# A minibinder for a cyanobacterial phytanoyl-CoA dioxygenase

The target is phytanoyl-CoA dioxygenase from Cyanophyceae.

Target sequence: MLIANSSKISRQEVENFKRDGVICLKNVVDDYWVERMRKAVDRNLLNSNGVRGRKLKTGDVVHDYGLWLKDNDFRDLVFKSPLARVAAQIMESETINFLCDGFFVKKAKADSHVGWHNDLPYWPVKGWKCCKIWLALDPVNQENGRLEYIKGSHLWNKDLRENSNVSWFSEPSYSDILYWDMEPGDALVHHFQTIHHSIGNTTYKSRRAIVTNWTGDDVVYDPSPQTWPFQPIEEIGISEFNSLDTLRSGESIDCEIFPKIDLTPSPSPTSRGEQNPNFLKFPHRL

Starting binder: MEEFIAGLDPDDREVFEEVLRNQSPEQQDRLLEWAQEQGLSAREVVFLIRQVRAQNSEEEYREAIRNADILIELMEQVLLAPME

Folding the sequences together gives this model.
């Protein structure tokens, strides 16, 4: 297994992300992770370990969220893969907290599109350093549900939560659209405010992806009636010690359900085998 | 349906009940069946309703809450957005 010590983000990549609100990074995880997570997603297609305990079926798309709380492969992706360091580096953040994971499968011949939107209104956070990492587990192109982004749209209304005025079904008329062909192990990193959508899958093969959502060192808890109600995640995966009831608006989001991730590099496997600190308290009822 | 929404706080309950008042009994049954098939709690359905209202014009929202198929289609878009 390759350790992600080579996951260094260049200054140009950081500048491109700041300018565009999105970037495609090649080979963020290696074939070991891709194959491991393919098996994990496939295992969860019938009986998900996510919040609902079964797949959400929205048209020809299968998805669930909160998998890391009960599925060790998803949990290891959060705590042991390069993704947390990628998020911290691309956002130039000293700390990173994990917000939520999920998987997303567009089935063969899926006519379903996901309309233009930004991610910020769903999450109980305020601050600038918020991103999603969209990890490709299969090849992605214009035939099988690629994501498309409006270049620079994260900057349009930087300070306004309610600023997702793009209609679900309307294509913006004046914007540069960014997209990439991707191989398994490539990832898109996009700012929470970057407007994006996905197209249908017209091929005869399903297309699998995993999403992880990350918050940086300027982000605080900021729930509203319009944000995702994390209570179901708390009930299935969190012990009585760090419930959402202990979080206060305007204060740190750090808790067992939104854990801070240790960004210190692992020791080289060839040198010592020293253990990293344990930062996650895992529920005992699985 | 009454059991489904029983645990909602008053503000959330009023959001859900406004939708129900605009629907026939058959549409209410369709909405409940859909929510159960999706594994959604009543609070999650209220979240989806609020997002549909926030993302659309008032006119579009009013049309959507009168037609369970339209409302479900829009709520499904909201469900997909944070997970894509």
């Amino acid at each position: 297994m390759l350790i992600a010590n080579s996951s260094k983000i260049s200054r140009q990549e950081v500048e491109n992300f700041k300018r565009d609100g999105v970037i495609c990074l090649k080979n963020v995880v290696d074939d070991y992770w891709v194959e491991r997570m393919r098996k994990a997603v496939d295992r969860n297609l019938l009986n998900s370990n996510g919040v609902r305990g079964r797949k959400l079926k929205t048209g020809d798309v299968v998805h669930d969220y909160g998998l890391w709380l009960k599925d060790n492969d998803f949990r290891d992706l959060v705590f042991k893969s390069p993704l947390a360091r990628v998020a911290a580096q691309i956002m130039e953040s000293e700390t990173i907290n994990f917000l939520c994971d999920g998987f997303f499968v567009k089935k063969a011949k899926a006519d379903s599109h996901v309309g233009w939107h930004n991610d910020l209104p769903y999450w109980p956070v305020k601050g600038w350093k918020c991103c999603k990492i969209w990890l490709a587990l299969d090849p992605v192109n214009q035939e099988n549900g690629r994501l498309e982004y409006i270049k620079g749209s994260h900057l349009w209304n930087k300070d306004l939560r309610e600023n997702s005025n793009v209609s679900w079904f309307s294509e913006p008329s004046y914007s540069d659209i960014l997209y990439w062909d991707m191989e398994p192990g490539d990832a898109l990193v996009h700012h929470f405010q970057t407007i994006h959508h996905s197209i249908g899958n017209t091929t005869y093969k399903s297309r699998r992806a995993i999403v992880t959502n990350w918050t940086g060192d300027d982000v605080v808890y900021d729930p509203s009636p319009q944000t995702w109600p994390f209570q179901p995640i708390e009930e299935i995966g969190i012990s009585e010690f760090n419930s959402l009831d202990t979080l206060r608006s305007g204060e740190s989001i750090d808790c067992e359900i939104f854990p801070k991730i240790d960004l210190t590099p692992s020791p080289s496997p060839t040198s010592r085998g020293e253990q990293n600190p344990n930062f996650l308290k895992f529920p005992h009822r699985l | 349906m009454e059991e489904f929404i029983a645990g909602l706080d008053p503000d959330d309950r009023e959001v859900f009940e406004e939708v129900l008042r605009n629907q026939s009994p058959e549409q209410q049954d369709r909405l409940l069946e859909w929510a159960q098939e999706q594994g959604l709690s009543a609070r999650e359905v209220v979240f989806l309703i609020r997002q549909v209202r926030a993302q659309n014009s008032e006119e579009e929202y009013r049309e959507a809450i009168r037609n369970a198929d339209i409302l479900i289609e829009l709520m499904e878009q909201v469900l997909l957005a944070p997970m894509e």

Every structure and every verdict on binding here is a computed prediction rather than a measurement.

## Helix 4 and the C-terminal segment

The first design carries p.Glu44Gln + p.Pro82Met, in binder helices 4 and 6, and predicted affinity increases greatly. Glu44 rests against target Pro232, whereas Gln44 meets Trp228, Pro229 and Gln231 and hydrogen-bonds to the Pro229 backbone. Met82 gives up the proline's backbone hydrogen bond to target Lys132 but extends its packing from Tyr122 to Trp123 and Trp228, an aromatic cluster that plausibly suits a flexible, nonpolar chain. The binder also shifts, and its Glu73 gains a salt bridge to target Lys57. Neither replacement can be credited alone, and this design becomes the parent.

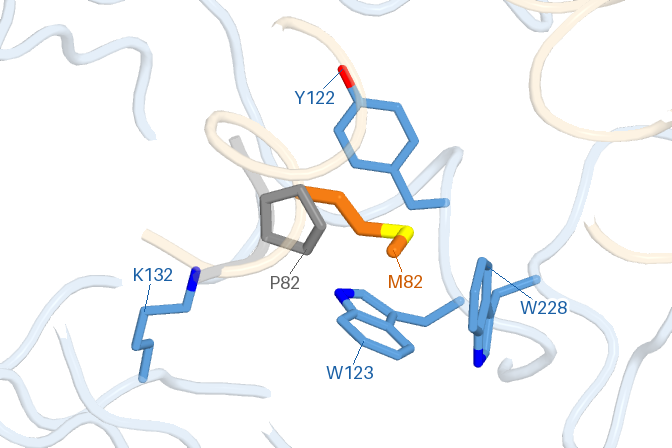
The p.Pro82Met site, with the old side chain in gray, the new one in orange, and target Tyr122, Trp123, Lys132 and Trp228 in blue. Dashes in these pictures mark polar contacts in a single prediction; the text follows the consensus of the predictions, so the two can differ.

With p.Glu37Asp + p.Glu76Lys + p.Glu84Asp, the design ranks lower than the parent. The binder's terminal Glu84 forms a salt bridge with target Arg207 and hydrogen bonds with Trp134 and Ser198. Of these, Asp84 keeps only the Ser198 bond, suggesting that the same charge on a shorter chain lacks the reach. Position 76 in helix 6 also moves from target Arg54 to Thr58, while Asp37 in helix 3 merely grazes Arg54. The parent is retained.

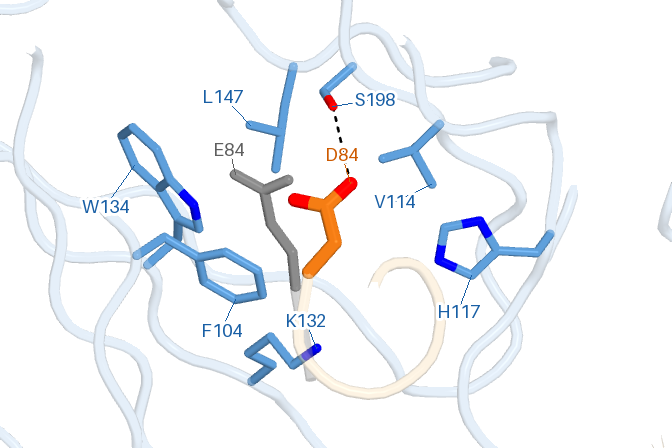
The p.Glu84Asp site among target Phe104, Lys132, Trp134 and Ser198.

The combination p.Gln38His + p.Arg43Lys + p.Met83Ser leaves predicted affinity about the same. In helix 6, Met83 lies against target Tyr65, Phe104 and Trp123, with a backbone bond to Lys132. Serine keeps only Phe104 but hydrogen-bonds to target His63, which may offset the lost packing. His38 trades a hydrogen bond to target Arg54 for contact with Leu56, and Lys43 touches target Pro229 as the arginine does. These replacements are not carried forward.

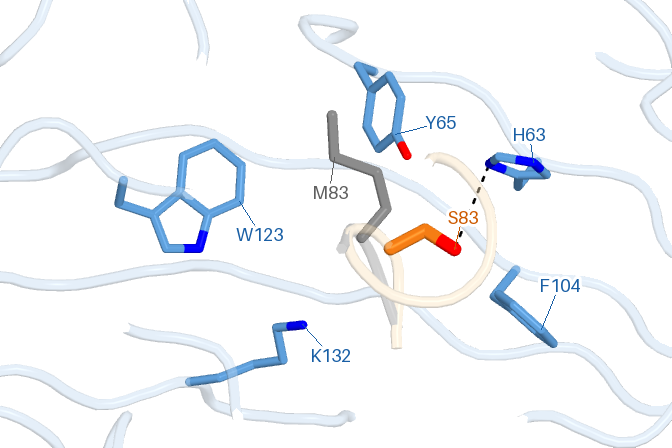
The p.Met83Ser site with target His63, Tyr65, Phe104 and Trp123.

The pair p.Gln51Ser + p.Leu79Ile is expected to reduce affinity. Gln51, in helix 4, lies on target Tyr122 and hydrogen-bonds to the Gln226 backbone; serine, probably too short, finds no lasting partner. In helix 6, Leu79 contacts target Arg54 and Trp228, whereas the β-branched isoleucine meets Leu56 and His63. Either change could be responsible, and neither is kept.

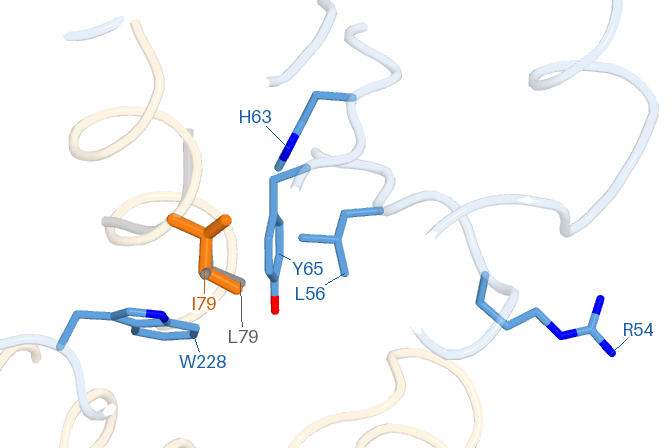
The p.Leu79Ile site near target Arg54, Leu56, His63 and Trp228.

Next, p.Glu37Met + p.Gln38Lys + p.Met82Ala is predicted to impair binding severely. Ala82 still touches target Tyr122 but reaches neither Trp123 nor Trp228, and binder Met83 also loses Trp123. In helix 3, Met37 has no stable contact and Lys38 forfeits the hydrogen bond to target Arg54. Underfilling the aromatic cluster is the likeliest cause, though it is not tested alone. The parent stands.

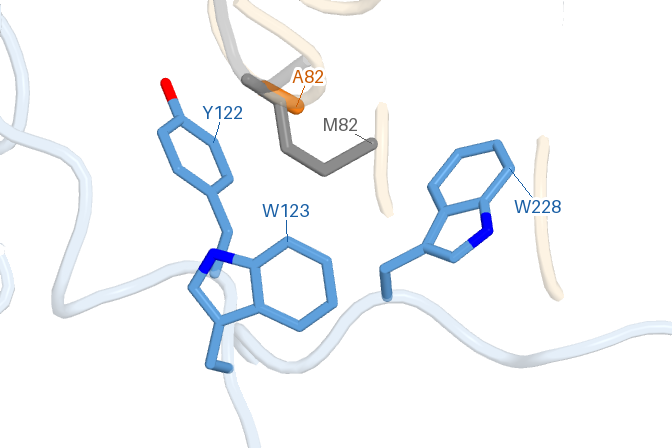
The p.Met82Ala site beside target Tyr122, Trp123 and Trp228.

## The rim and the aromatic surface

The design with p.Ser41Ala + p.Ala54Glu ranks about level with the parent. Ala41, in the loop before helix 4, settles against target Gln231, which the serine only brushes. Within helix 4, position 54 exchanges a glancing contact with target Val166 for a hydrogen bond to Ser164. Such a bond may do little more than replace bonds to water. The parent is unchanged.

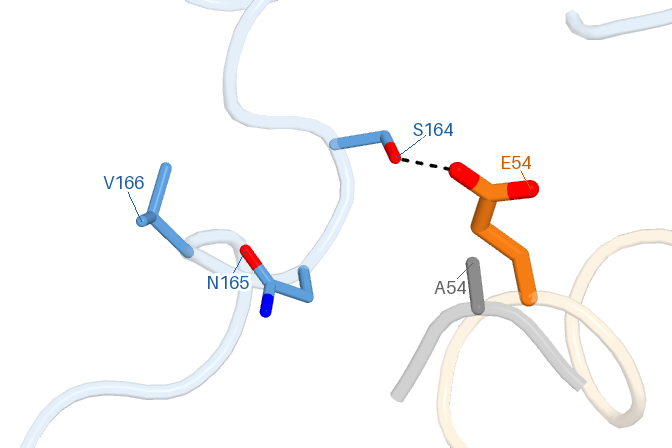
The p.Ala54Glu site alongside target Ser164, Asn165 and Val166.

Introducing p.Gln36Glu + p.Leu74Arg + p.Met82Phe gives what is expected to be a weaker binder. Positions 36 and 74, in helices 3 and 6, have no persistent target contact before or after, and Phe82 meets target Tyr122, Trp123 and Trp228 just as methionine does. The contacts do not explain the result, although a rigid ring may fit less comfortably than a flexible chain. The design is set aside.

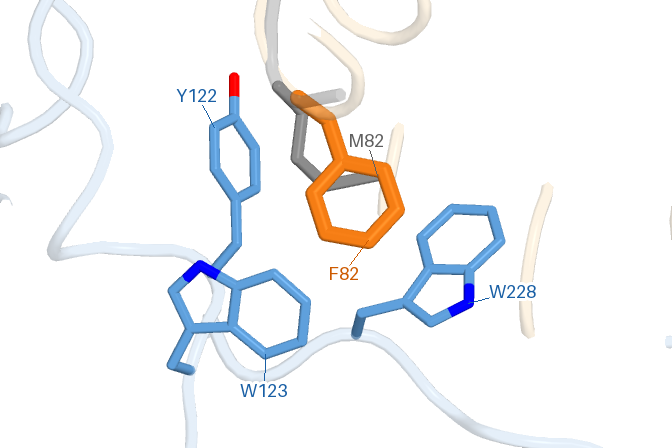
The p.Met82Phe site facing target Tyr122, Trp123 and Trp228.

With p.Glu73Val + p.Glu76Gln + p.Ala81Gly, all in helix 6, predicted affinity decreases. Val73 cannot form the salt bridge to target Lys57, and position 76 leaves target Arg54 for Lys57 and Thr58. Gly81 preserves the backbone hydrogen bond to target His117 but loses alanine's packing against His117 and Trp168. Glycine may also loosen the helix. Since the p.Met83Ser design loses the same salt bridge without a net penalty, that loss alone is a doubtful explanation. The parent remains.

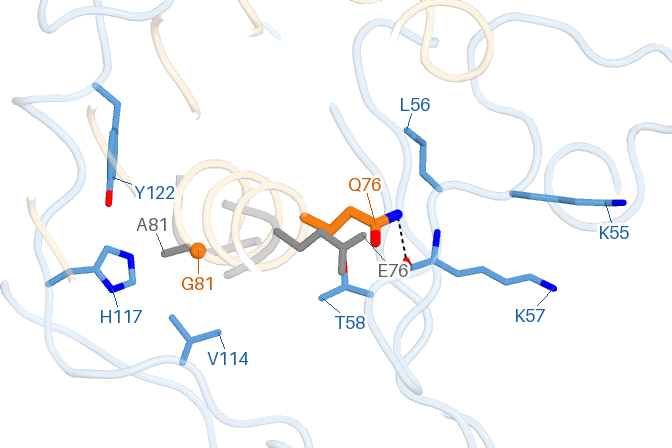
The p.Ala81Gly and p.Glu76Gln sites with target Lys57, Thr58, Val114 and His117.

The design bearing p.Phe47Val + p.Met82Trp ranks lower. From helix 4, Phe47 spans target Tyr122 and the loop from Gln226 to Pro229; the smaller valine loses both aromatic partners, Tyr122 and Trp228. Trp82 contacts target Tyr65 in place of Trp123, and the binder changes position. Less bulk at one site and more at the other may distort the fit, and neither replacement is adopted.

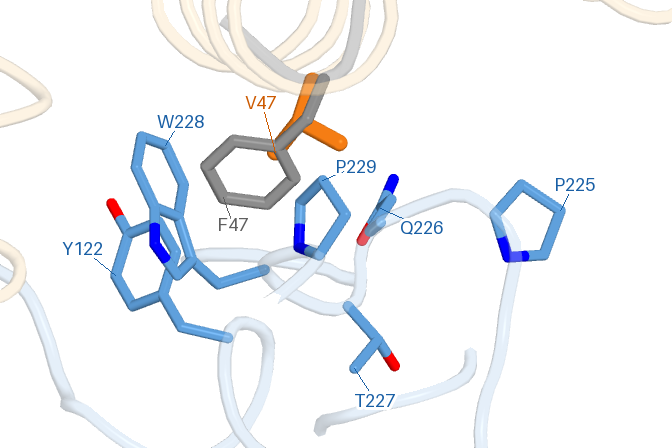
The p.Phe47Val site against target Tyr122 and residues Pro225 to Pro229.

## The terminal pocket and the His117 region

The replacements p.Val78Ile + p.Glu84Phe are expected to reduce affinity sharply. Position 78, in helix 6, only skims the target with either side chain. Phe84 lies against target Phe104, Leu147 and Ser198, but loses the Arg207 salt bridge and the hydrogen bonds to Lys132, Trp134 and Ser198. Together with the aspartate result, this suggests that the pocket needs a carboxylate at glutamate's length, for which nonpolar packing is a poor substitute. The parent is kept.

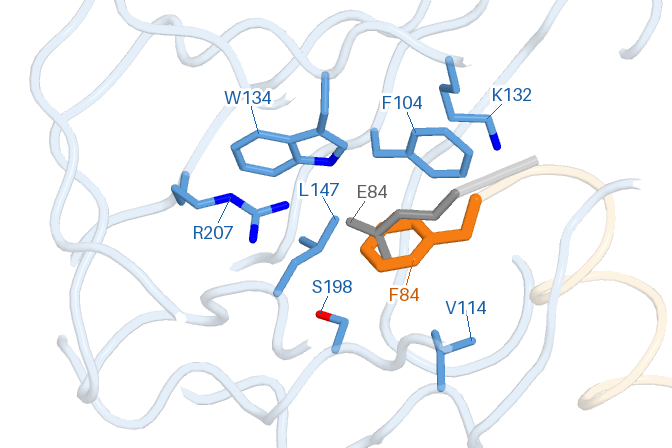
The p.Glu84Phe site among target Phe104, Trp134, Leu147, Ser198 and Arg207.

The set p.Ala54Leu + p.Gln55Glu + p.Ala81Lys is predicted to improve binding. Lys81 keeps alanine's packing and backbone bond with target His117, and meets Gly115 and Tyr122 instead of Trp168; its long aliphatic stem may cover this surface better. In helix 4, position 55 switches its hydrogen bond from target Trp168 to Tyr122, while Leu54 lightly touches target Asn165 and Gln226. The gain comes despite loss of the binder's Glu73 salt bridge. All three replacements pass into the new parent, their separate shares unknown.

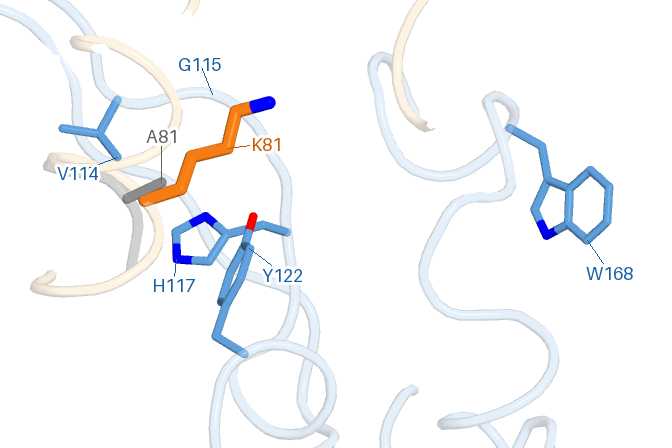
The p.Ala81Lys site with target Gly115, His117, Tyr122 and Trp168.

On this parent, p.Gln44Glu + p.Lys81Ala + p.Met82Phe is predicted to impair binding. Glu44 keeps target Trp228 and gains a hydrogen bond to Tyr65, but leaves Pro229 and Gln231. Unlike an amide, a carboxylate cannot donate a hydrogen bond to the backbone carbonyl of that proline, which may matter here. Ala81 loses target Gly115, and Phe82 again has the same partners as methionine. The effects cannot be separated, and the design is dropped.

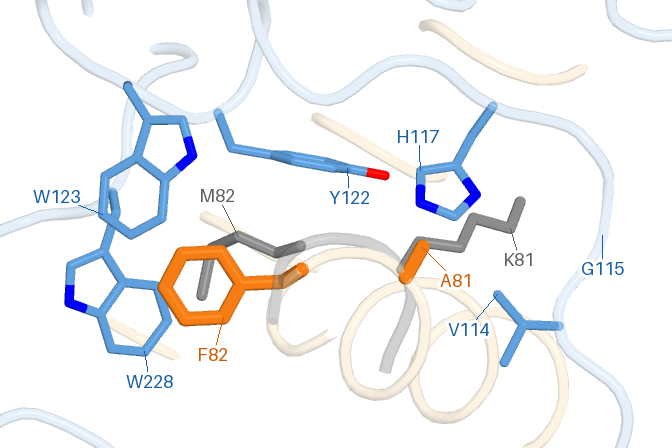
The p.Lys81Ala and p.Met82Phe sites near target Gly115, His117, Tyr122, Trp123 and Trp228.

After p.Phe47Leu + p.Glu55Trp + p.Met83Leu, the design ranks far lower. Leu47 holds the target's Gln226 to Pro229 loop but, like valine, loses Tyr122, and binder Gln44 parts from target Pro229. Trp55 keeps a hydrogen bond to target Tyr122 and spreads over a patch including His117, Pro121 and Phe169, while Leu83 adds target His63 to methionine's partners. More contact need not mean a better fit: the bulky indole may displace helix 4, or the Phe47 ring may be missed. The parent stays.

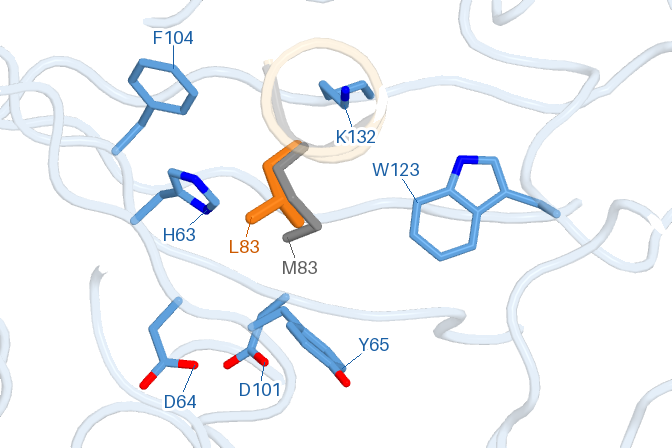
The p.Met83Leu site beside target His63, Tyr65, Phe104 and Lys132.

## Around the interface

With p.Asp9Asn + p.Leu74Lys, predicted affinity is essentially unchanged. Neither loop position 9 nor position 74 in helix 6 engages the target consistently, before or after. Binder Gln77 gains hydrogen bonds to the backbone of target His113 and Gly115, without evident benefit. The replacements are not retained.

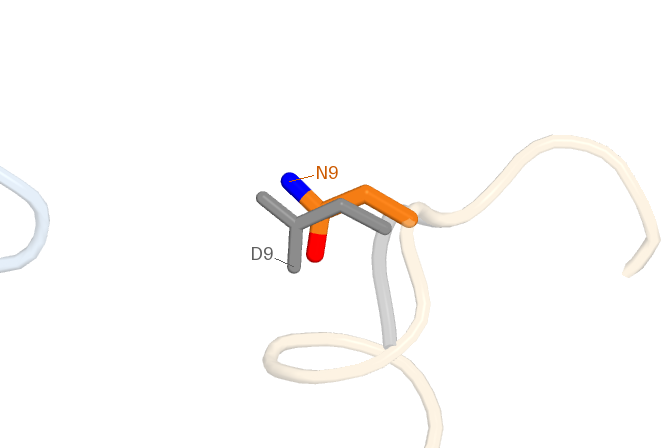
The p.Asp9Asn site, with no target residue near enough to be drawn.

## The whole interface

The best design combines p.Glu44Gln + p.Ala54Leu + p.Gln55Glu + p.Ala81Lys + p.Pro82Met. Its interface is modelled with confidence, and it is expected to be a much stronger binder than the starting design.

Final binder: MEEFIAGLDPDDREVFEEVLRNQSPEQQDRLLEWAQEQGLSARQVVFLIRQVRLENSEEEYREAIRNADILIELMEQVLLKMME

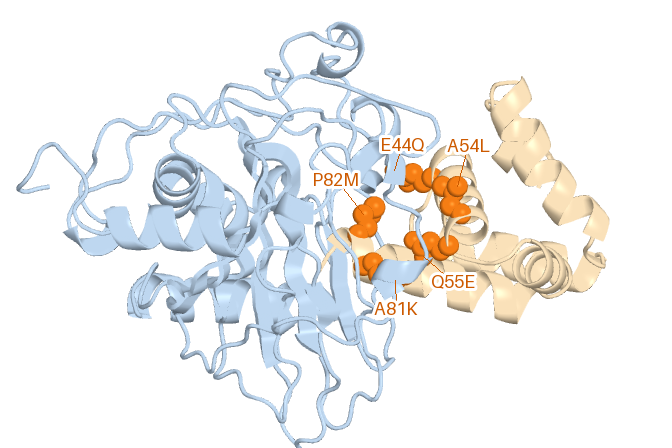
The final complex, with the target in pale blue, the binder in pale orange, and side chains that differ from the start as orange spheres.

The predictions favor a binder that engages this target through helix 4, the end of helix 6 and the terminal residue. Because replacements always come in groups, each preference is an inference. In helix 4, the favored side chains are the Gln44 and Gln51 amides, which bond to the target backbone, and the Phe47 ring, which spans target Tyr122 and Trp228. Glu55 adds a hydrogen bond to that tyrosine.

Toward the C terminus, the predictions favor nonpolar packing by Leu79 and Leu80, a long Lys81 beside target His117, a flexible Met82 in the aromatic cluster, and a Glu84 carboxylate that reaches target Arg207. Binder position 83 appears to tolerate serine, and the Glu73 salt bridge seems dispensable. They argue against a shorter or nonpolar residue at 84, small or aromatic residues at 82, glycine at 81, smaller side chains at 47 and 51, and possibly a bulky ring at 55.